# A minibinder against a folate pathway pyrophosphokinase

The target was 2-amino-4-hydroxy-6-hydroxymethyldihydropteridine pyrophosphokinase from Bacteroidales, an enzyme of folate biosynthesis.

Target sequence: MAKVYLSLGSNLGDRENYLACARDFIKSRIGSIVKESSVYESEPWGFEAESNFLNQVLKVETSLSPAAIMLEISYIESKLGRERTGKGYSSRTIDIDVLFYDHLILYTPELIVPHKQLHKRNFIIEPLKEIAPDFIHPLFSITVTEIAVTCHDESKVWRYEPVNA

Starting binder, 86 residues: NRELYKETLKELIELAEELQKNFPGNASLEKMGKDIKAAYEDEDANFYDVLYYLKRFIHAAAQLGDYELYRKGKKLLRKFEREAKQ

A model of the two together, with the target as the first chain:
Amino acid sequence: MAKVYLSLGSNLGDRENYLACARDFIKSRIGSIVKESSVYESEPWGFEAESNFLNQVLKVETSLSPAAIMLEISYIESKLGRERTGKGYSSRTIDIDVLFYDHLILYTPELIVPHKQLHKRNFIIEPLKEIAPDFIHPLFSITVTEIAVTCHDESKVWRYEPVNA
Amino acid sequence: NRELYKETLKELIELAEELQKNFPGNASLEKMGKDIKAAYEDEDANFYDVLYYLKRFIHAAAQLGDYELYRKGKKLLRKFEREAKQ
């Protein structure tokens, strides 16, 4: 069984429901969710968005290969309303990214792990640090906590509190 | 250190192009080269962006057995780390 960290994001529509549906699809199609971060909220970075992002990181145990995970992610994103229009920049009900697959170092057109943006995005680092503070980044050879200390992303990220929680 | 980051990424683009010439048709190397160029053009590129691509290049050269380019990559990494601490 491989240990995979997935990042979920939603900034359109019923964001909480899209995250919940994505978790359900992941459980049925990819593997067991062994840890979930809190849901975090952040303001859109660098472009106009309909609403703030909600983000969550999951630790998943899976028997799927990296290529198989990417096929399942594509399927889940399609089912939850993400359309591929050739630009890939239209409305985003759900985004699912692979942050790590065990400690593998892969750089293919289909999959890049470790994720090439995680070290510069608070909306990824904060939820990841919550559930994997001591995970060692296989390229940097430092922990997620150490990456978080040196991240220069000025974006504000905070725990999301549902109104009727 | 913006000048250091752009200088380092420019040297890395050249090394990546040499590696691509040694292994023509390698789609992973083509993607890496495009991503390094994008990082070079990114005004918000930081220390970890440069370090990420340096280590990616070194890893690729080692996997492919290109020891000359592996050593050049390692030399560039040591120079970058030394100068970034000043």

The site consisted mostly of strands and loops. It combined an aromatic and aliphatic stretch (I105, Y107, P109, I112), a basic region (K116, H119, K120) and a hydrophobic loop (L139, F140, I142), which the binder approached mainly with helices 2 and 3.

All structures and binding changes here came from a computational model, not from measurement. Each round mutated the working design, the best one found up to that point.

## 1. Y53W and K55Y

The predicted effect of Y53W with K55Y on binding was unfavorable. W53 kept its contact with target Y107 and reached K116, but binder D35 no longer packed against Y107. Y55 added contact with target F140 while giving up the lysine's hydrogen bond to the L139 backbone. The extra aromatic surface apparently did not repay these losses, and both mutations were dropped.

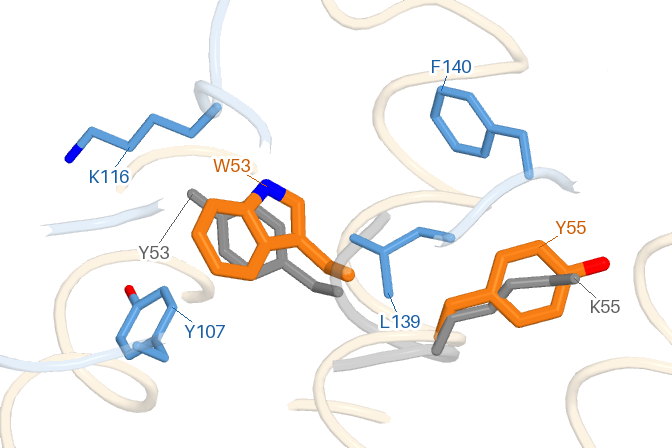
Y53W and K55Y beside target Y107, K116, L139 and F140, with old side chains gray, new ones orange and target residues blue. Throughout, dashed lines are the polar contacts of just the one model drawn; the text goes by what most predictions agree on, which may be fewer bonds.

## 2. N46V and Y52F

With N46V and Y52F in the binder, predicted affinity held steady. Position 46 remained at the fringe of the site. Without its hydroxyl, residue 52 lost a hydrogen bond to the target P114 backbone and contact with H115 and H119, but met Y107 and stayed against K116, L139 and F140. This suggested that the ring mattered more than the hydroxyl. The starting design was retained.

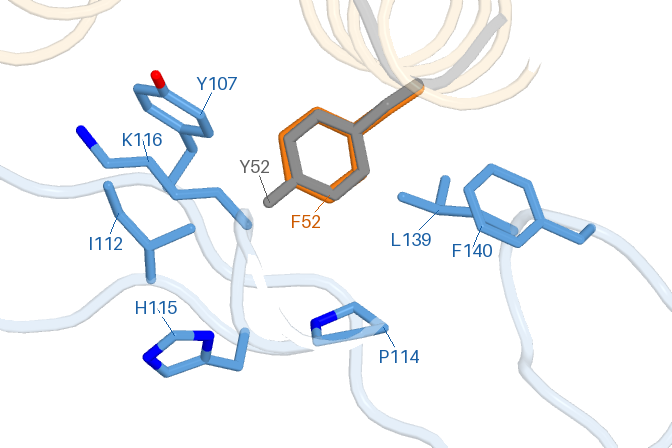
Y52F among target Y107, P114, K116, L139 and F140.

## 3. S28H and Y52W

It seemed that S28H with Y52W left predicted affinity far lower. The variant could not be placed on the target with confidence and was discarded. Binder S28 had hydrogen-bonded to the Y107 backbone, and Y52 had sat between the basic region and the hydrophobic loop. Either larger replacement might have crowded its surroundings.

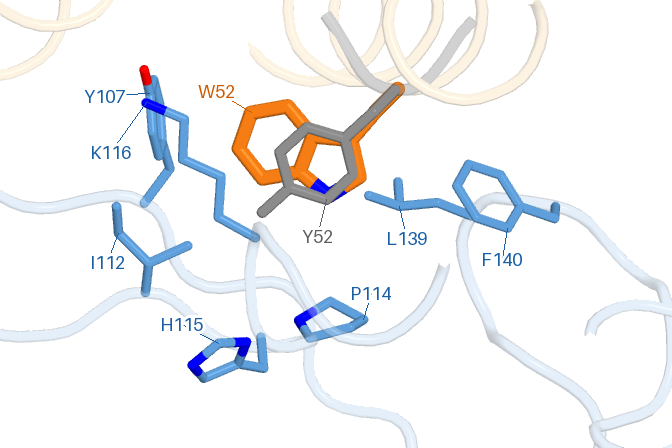
Y52W with target P114, H115, K116, L139 and F140.

## 4. K31H and R56Q

When K31H and R56Q were introduced, predicted binding improved greatly. Binder K31 had lain against Y107, P109 and I112, with its positive charge close to target K116. H31 kept only the Y107 contact, without that repulsion. Q56 still rested on Y107 and L139 but lacked the arginine's hydrogen bonds to the L106, V113 and P114 backbones.

Since contacts were lost, the gain plausibly came from removing positive charge near a basic surface, although neither mutation was tested alone. The pair entered the working design.

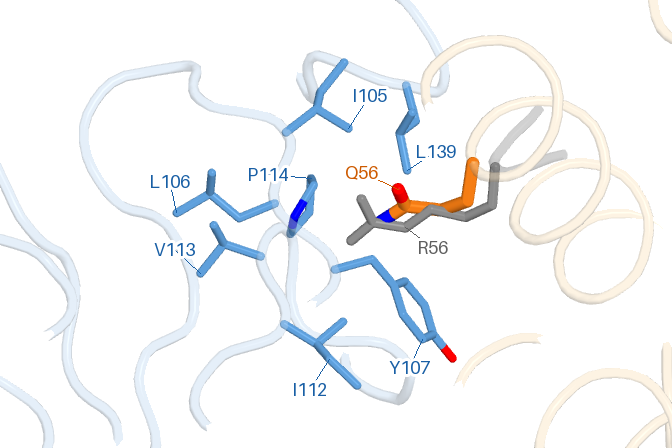
R56Q near target L106, Y107, V113, P114 and L139.

## 5. K21R, N46T, F47Y and Q56M

K21R, N46T, F47Y and Q56M together had essentially no predicted effect. Binder positions 21 and 47 made no lasting contact with the target, and T46 only grazed H119. M56 added I105 to the glutamine's partners, Y107 and L139, so a flexible nonpolar chain also seemed acceptable there. None was kept.

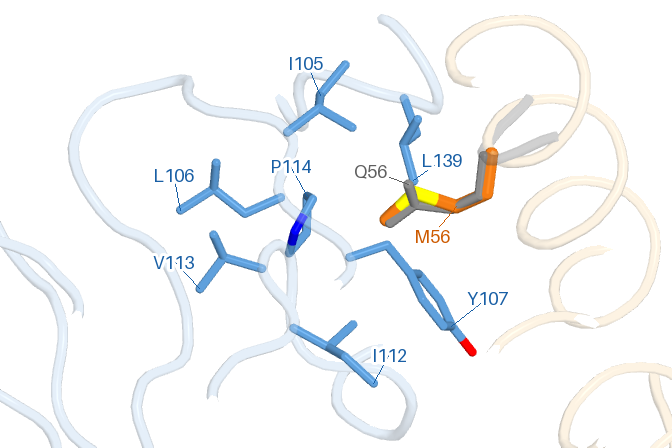
Q56M beside target I105, Y107 and L139.

## 6. D49P and Q56Y

With D49P and Q56Y, expected affinity fell sharply. Binder D49, early in helix 3, had formed a hydrogen bond with target H119 and a salt bridge with K120. Proline touched both but could supply neither interaction. Y56 reached I105 and hydrogen-bonded to the L106 and V113 backbones, yet the pair was rejected. Loss of the carboxylate was a likely cause, though the tyrosine's bulk may have contributed.

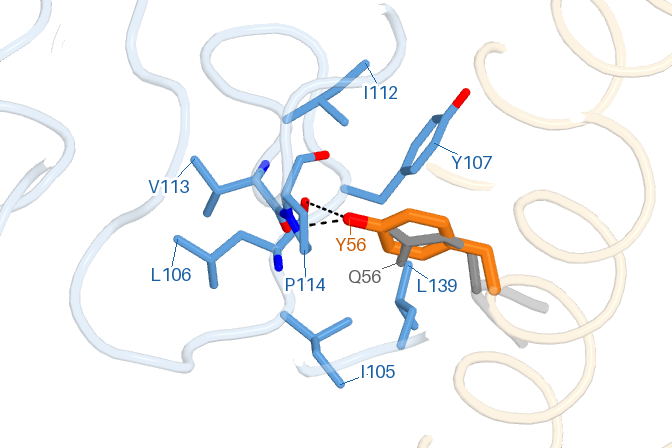
Q56Y beside target I105, L106, Y107, V113 and L139.

## 7. A27R, S28A, D42S and D49K

A27R, S28A, D42S and D49K appeared to leave modelled affinity much lower. No reliable complex emerged, and the set was dropped. Binder D42 and D49 had both paired with target K120, and the mutations removed these acids while adding positive charge. A28 also lacked the hydroxyl that had bonded to the Y107 backbone. An electrostatic mismatch was a reasonable explanation.

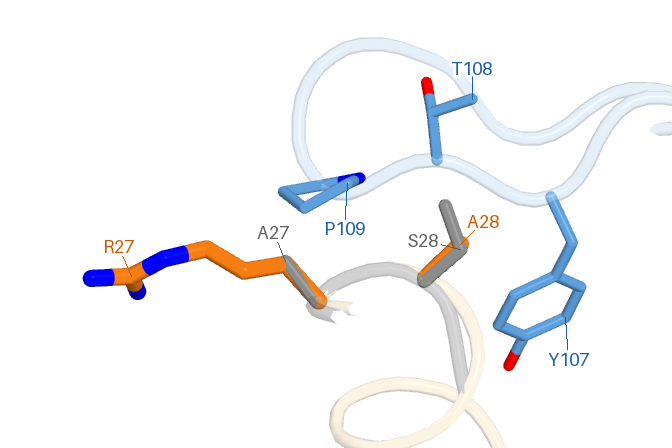
S28A and A27R near target Y107, T108 and P109, with the variant laid onto the earlier design's pose.

## 8. Y48R and D49Y

When Y48R and D49Y were introduced, predicted binding weakened severely. The binding arrangement became uncertain, and neither mutation was kept. Binder Y48 had spread across target H119, F140, I142 and T150. Arginine probably suited that largely nonpolar patch poorly, while tyrosine at 49 could not replace the salt bridge to K120.

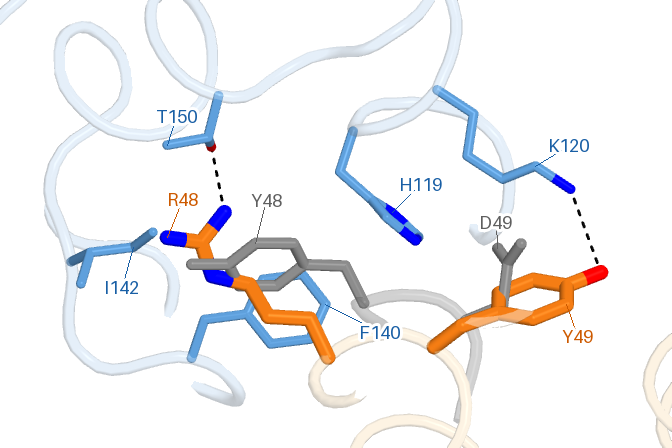
Y48R and D49Y with target H119, K120, F140, I142 and T150.

## 9. S28D, D44N, N46D and D49N

The combination of S28D, D44N, N46D and D49N was computed to be unfavorable. D28 lay against target Y107 and T108 without the serine's backbone hydrogen bond. N49 and the backbone of N44 hydrogen-bonded to K120, but position 49 lost its salt bridge and its bond to H119, and D46 only brushed K120. Neutral hydrogen bonds seemed an incomplete substitute for a well-placed charge. The set was rejected.

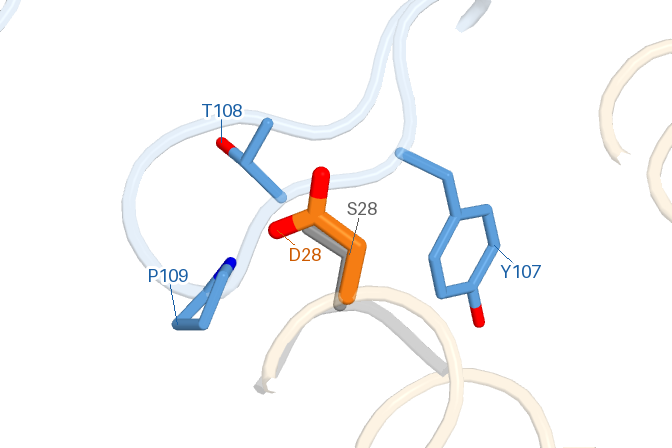
S28D beside target Y107, T108 and P109.

## 10. A27V and Y48M

With A27V and Y48M, affinity was predicted to stay about level. V27 settled against target P109, which alanine had scarcely reached. M48 kept H119 and F140 but lost I142 and T150. Either both changes mattered little or they offset each other. The working design stood.

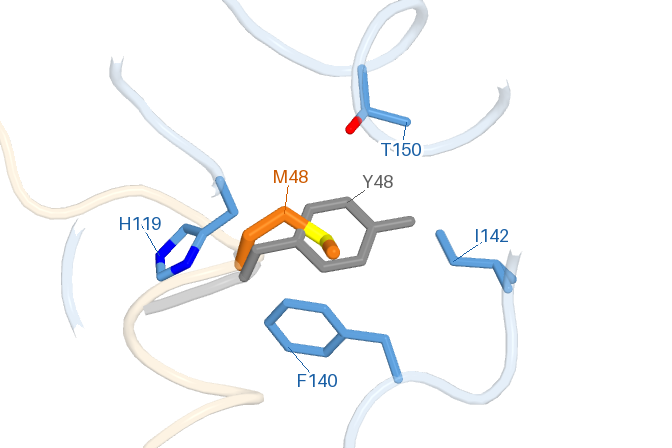
Y48M with target H119, F140, I142 and T150.

## 11. D35F, Y48N, L51E and K55L

D35F, Y48N, L51E and K55L evidently left predicted affinity far lower. F35 touched target I112 and K116 but forfeited the aspartate's hydrogen bond to Y107 and salt bridge with K116. N48 reached only H119, E51 put a charge against F140, and L55 traded its bond to the L139 backbone for contact with F140. The S28 hydrogen bond and D42 salt bridge also disappeared. With so much disturbed, no single cause could be assigned, and all were dropped.

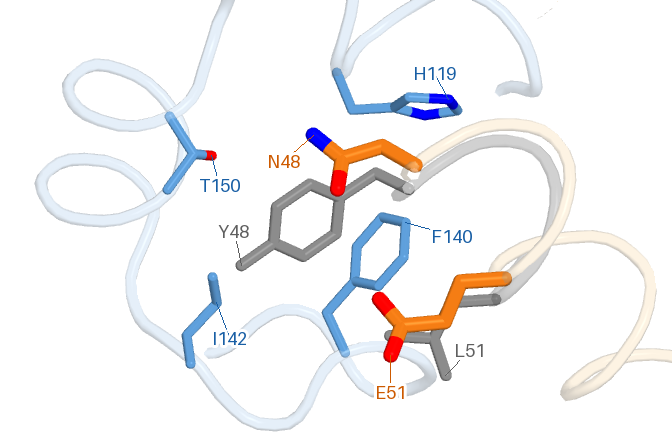
Y48N and L51E near target H119, F140, I142 and T150.

## 12. N46V, L51I, Y52F and Y53F

When N46V, L51I, Y52F and Y53F were introduced, computed binding improved. V46 packed against target K120, and I51 preserved the leucine's contact with F140. F52 again gave up the P114 hydrogen bond, now lying among Y107, I112, K116, L139 and F140, while F53 added K116 to its Y107 contact.

Adjacent phenylalanines may have fitted the Y107 ring and the aliphatic part of K116 better than tyrosines. N46V with Y52F had been neutral in round 2, hinting at a role for the other mutations or the changed background. All four joined the working design.

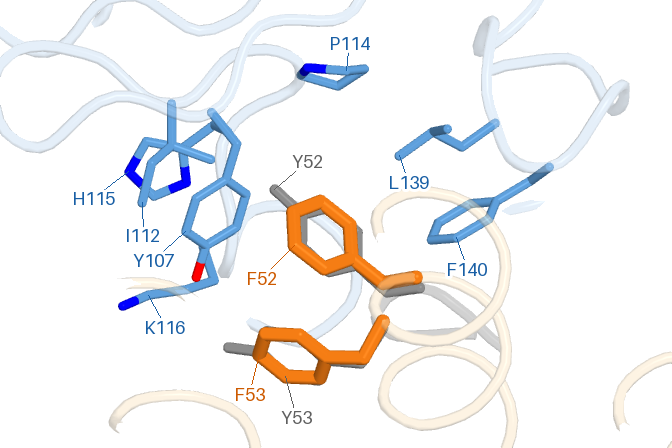
Y52F and Y53F among target Y107, I112, K116, L139 and F140.

## 13. H59N and K85A

H59N with K85A made no appreciable difference to predicted binding. N59 touched target I105 as histidine had, suggesting that this edge position did not need a ring. Position 85, in helix 4, had no steady partner on the target. Neither change was adopted.

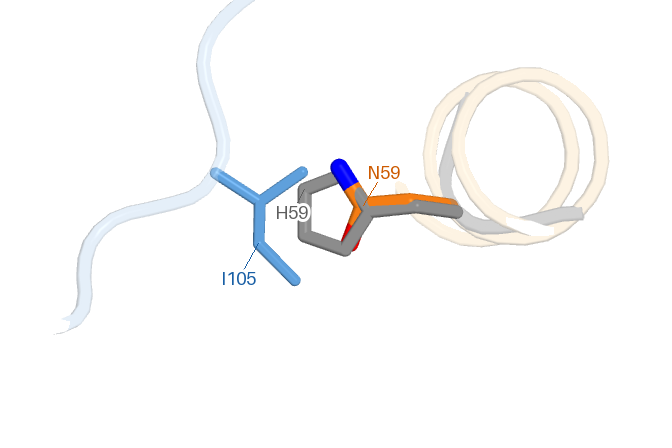
H59N beside target I105.

## 14. Y48Q and F52G

With Y48Q and F52G, modelled affinity dropped steeply. Q48 gained a hydrogen bond to target T150 but lost I142. G52, with no side chain, hardly reached L139 and F140. Binder F53 also lost contact with Y107 and K116, and D42 its salt bridge. Removing the central ring probably loosened the whole interface, and glycine may have destabilized the helix. The pair was discarded.

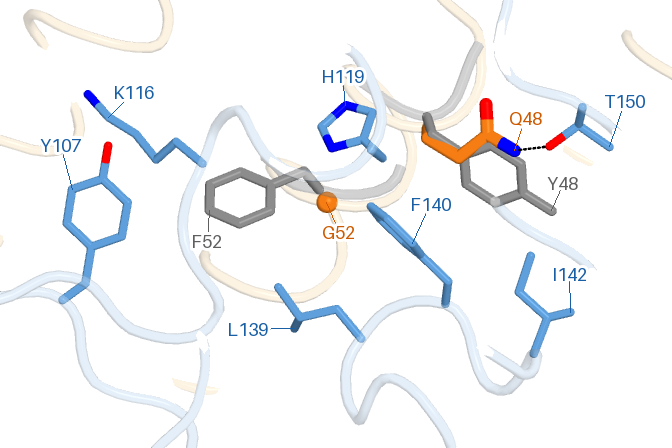
Y48Q and F52G with target Y107, K116, H119, L139, F140 and T150.

## 15. Y48F and K55Q

It seemed that Y48F with K55Q left predicted affinity where it was. F48 covered target H119, F140, I142 and T150 just as tyrosine had, and Q55 preserved both the packing and the backbone hydrogen bond at L139. The hydroxyl at 48 and the charge at 55 thus looked dispensable. The working design was unchanged.

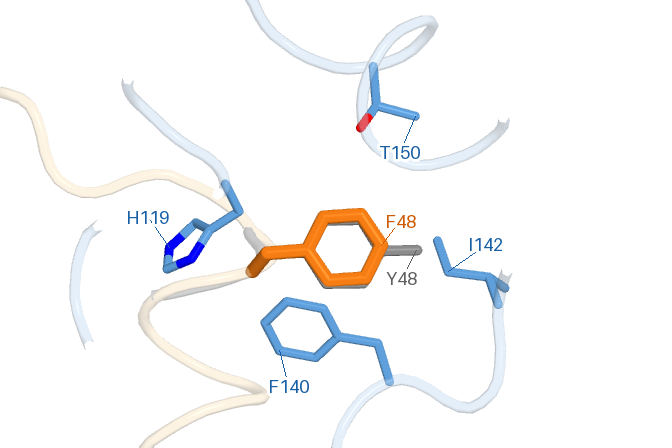
Y48F against target H119, F140, I142 and T150.

## 16. A45R and F52N

When A45R and F52N were introduced, predicted binding became far weaker. The model found no dependable placement, and the pair was dropped. A45 had just reached target K120, so arginine there risked repulsion. The small, polar asparagine was unlikely to replace the ring's packing against Y107, I112, L139 and F140.

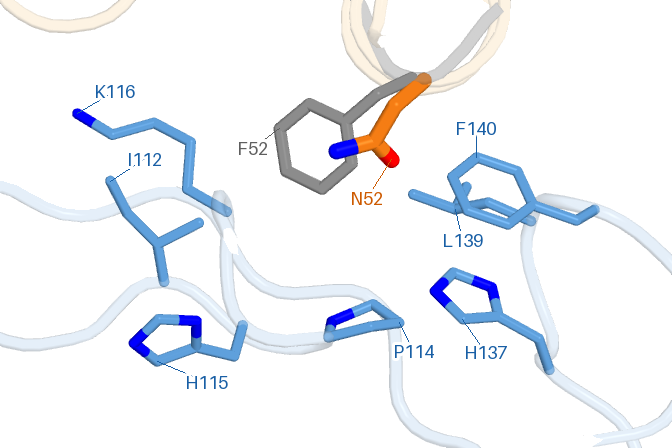
F52N near target I112, K116, L139 and F140, with the variant laid onto the earlier design's pose.

## 17. A39V and I51L

A39V with I51L was predicted to be roughly neutral. Position 39 had no persistent target contact, and L51 met target F140 as isoleucine had. Binder F52 lost contact with Y107, and F53 with K116, at no evident cost. Either aliphatic residue appeared to serve at 51, and isoleucine stayed.

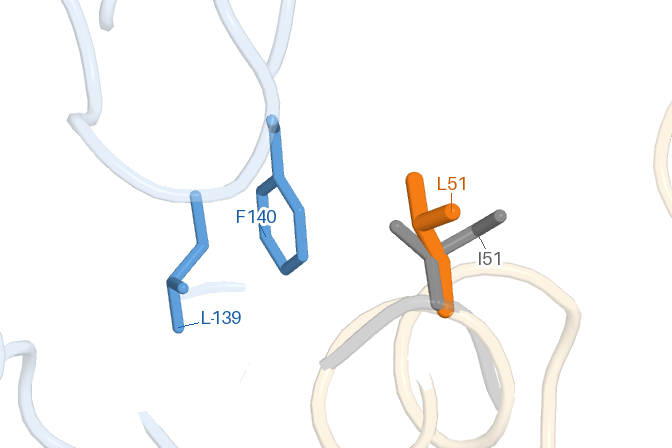
I51L beside target L139 and F140.

## 18. A27L, Y48R, F52E and F53W

With A27L, Y48R, F52E and F53W, expected affinity fell heavily. No trustworthy complex was obtained, and the set was rejected. Charged side chains replaced both rings that had lain against target F140, probably a poor match for the hydrophobic loop. The effects of added bulk at 27 and 53 could not be separated from this.

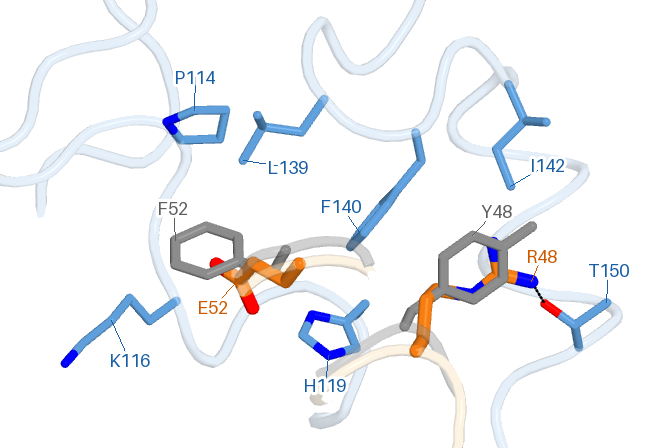
F52E and Y48R with target K116, H119, L139, F140 and I142.

## The resulting design

The best design came from round 12 and carried K31H, N46V, L51I, Y52F, Y53F and R56Q. Its modelled interface was confident, and it was predicted to bind far better than the start.

Final sequence: NRELYKETLKELIELAEELQKNFPGNASLEHMGKDIKAAYEDEDAVFYDVIFFLKQFIHAAAQLGDYELYRKGKKLLRKFEREAKQ

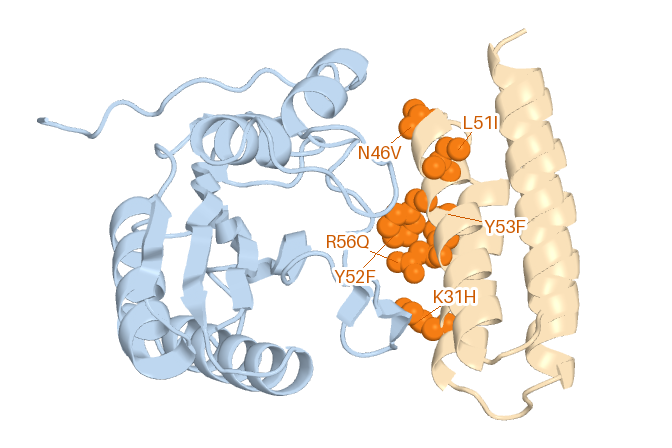
The final complex, with the target pale blue, the binder pale orange and side chains that differ from the start as orange spheres.

## What the target wanted

The predictions favored a hydrophobic center on helix 3: phenylalanine or tyrosine at 52 between target K116 and L139/F140, phenylalanine at 53 against Y107, and leucine or isoleucine at 51 against F140. Position 48 suited tyrosine, phenylalanine or perhaps methionine over H119 and F140.

Around that center, they favored keeping binder D35 opposite K116, D42 and D49 opposite K120, and serine at 28 for the Y107 backbone. Histidine at 31 and glutamine or methionine at 56 were preferred to the original basic residues, while lysine or glutamine at 55 could bond to the L139 backbone.

The features to avoid, all inferred from combined mutations, were positive charge near K116 or K120, loss of the acid at 49, charged or small polar residues at 48 and 52, and glycine or tryptophan at 52.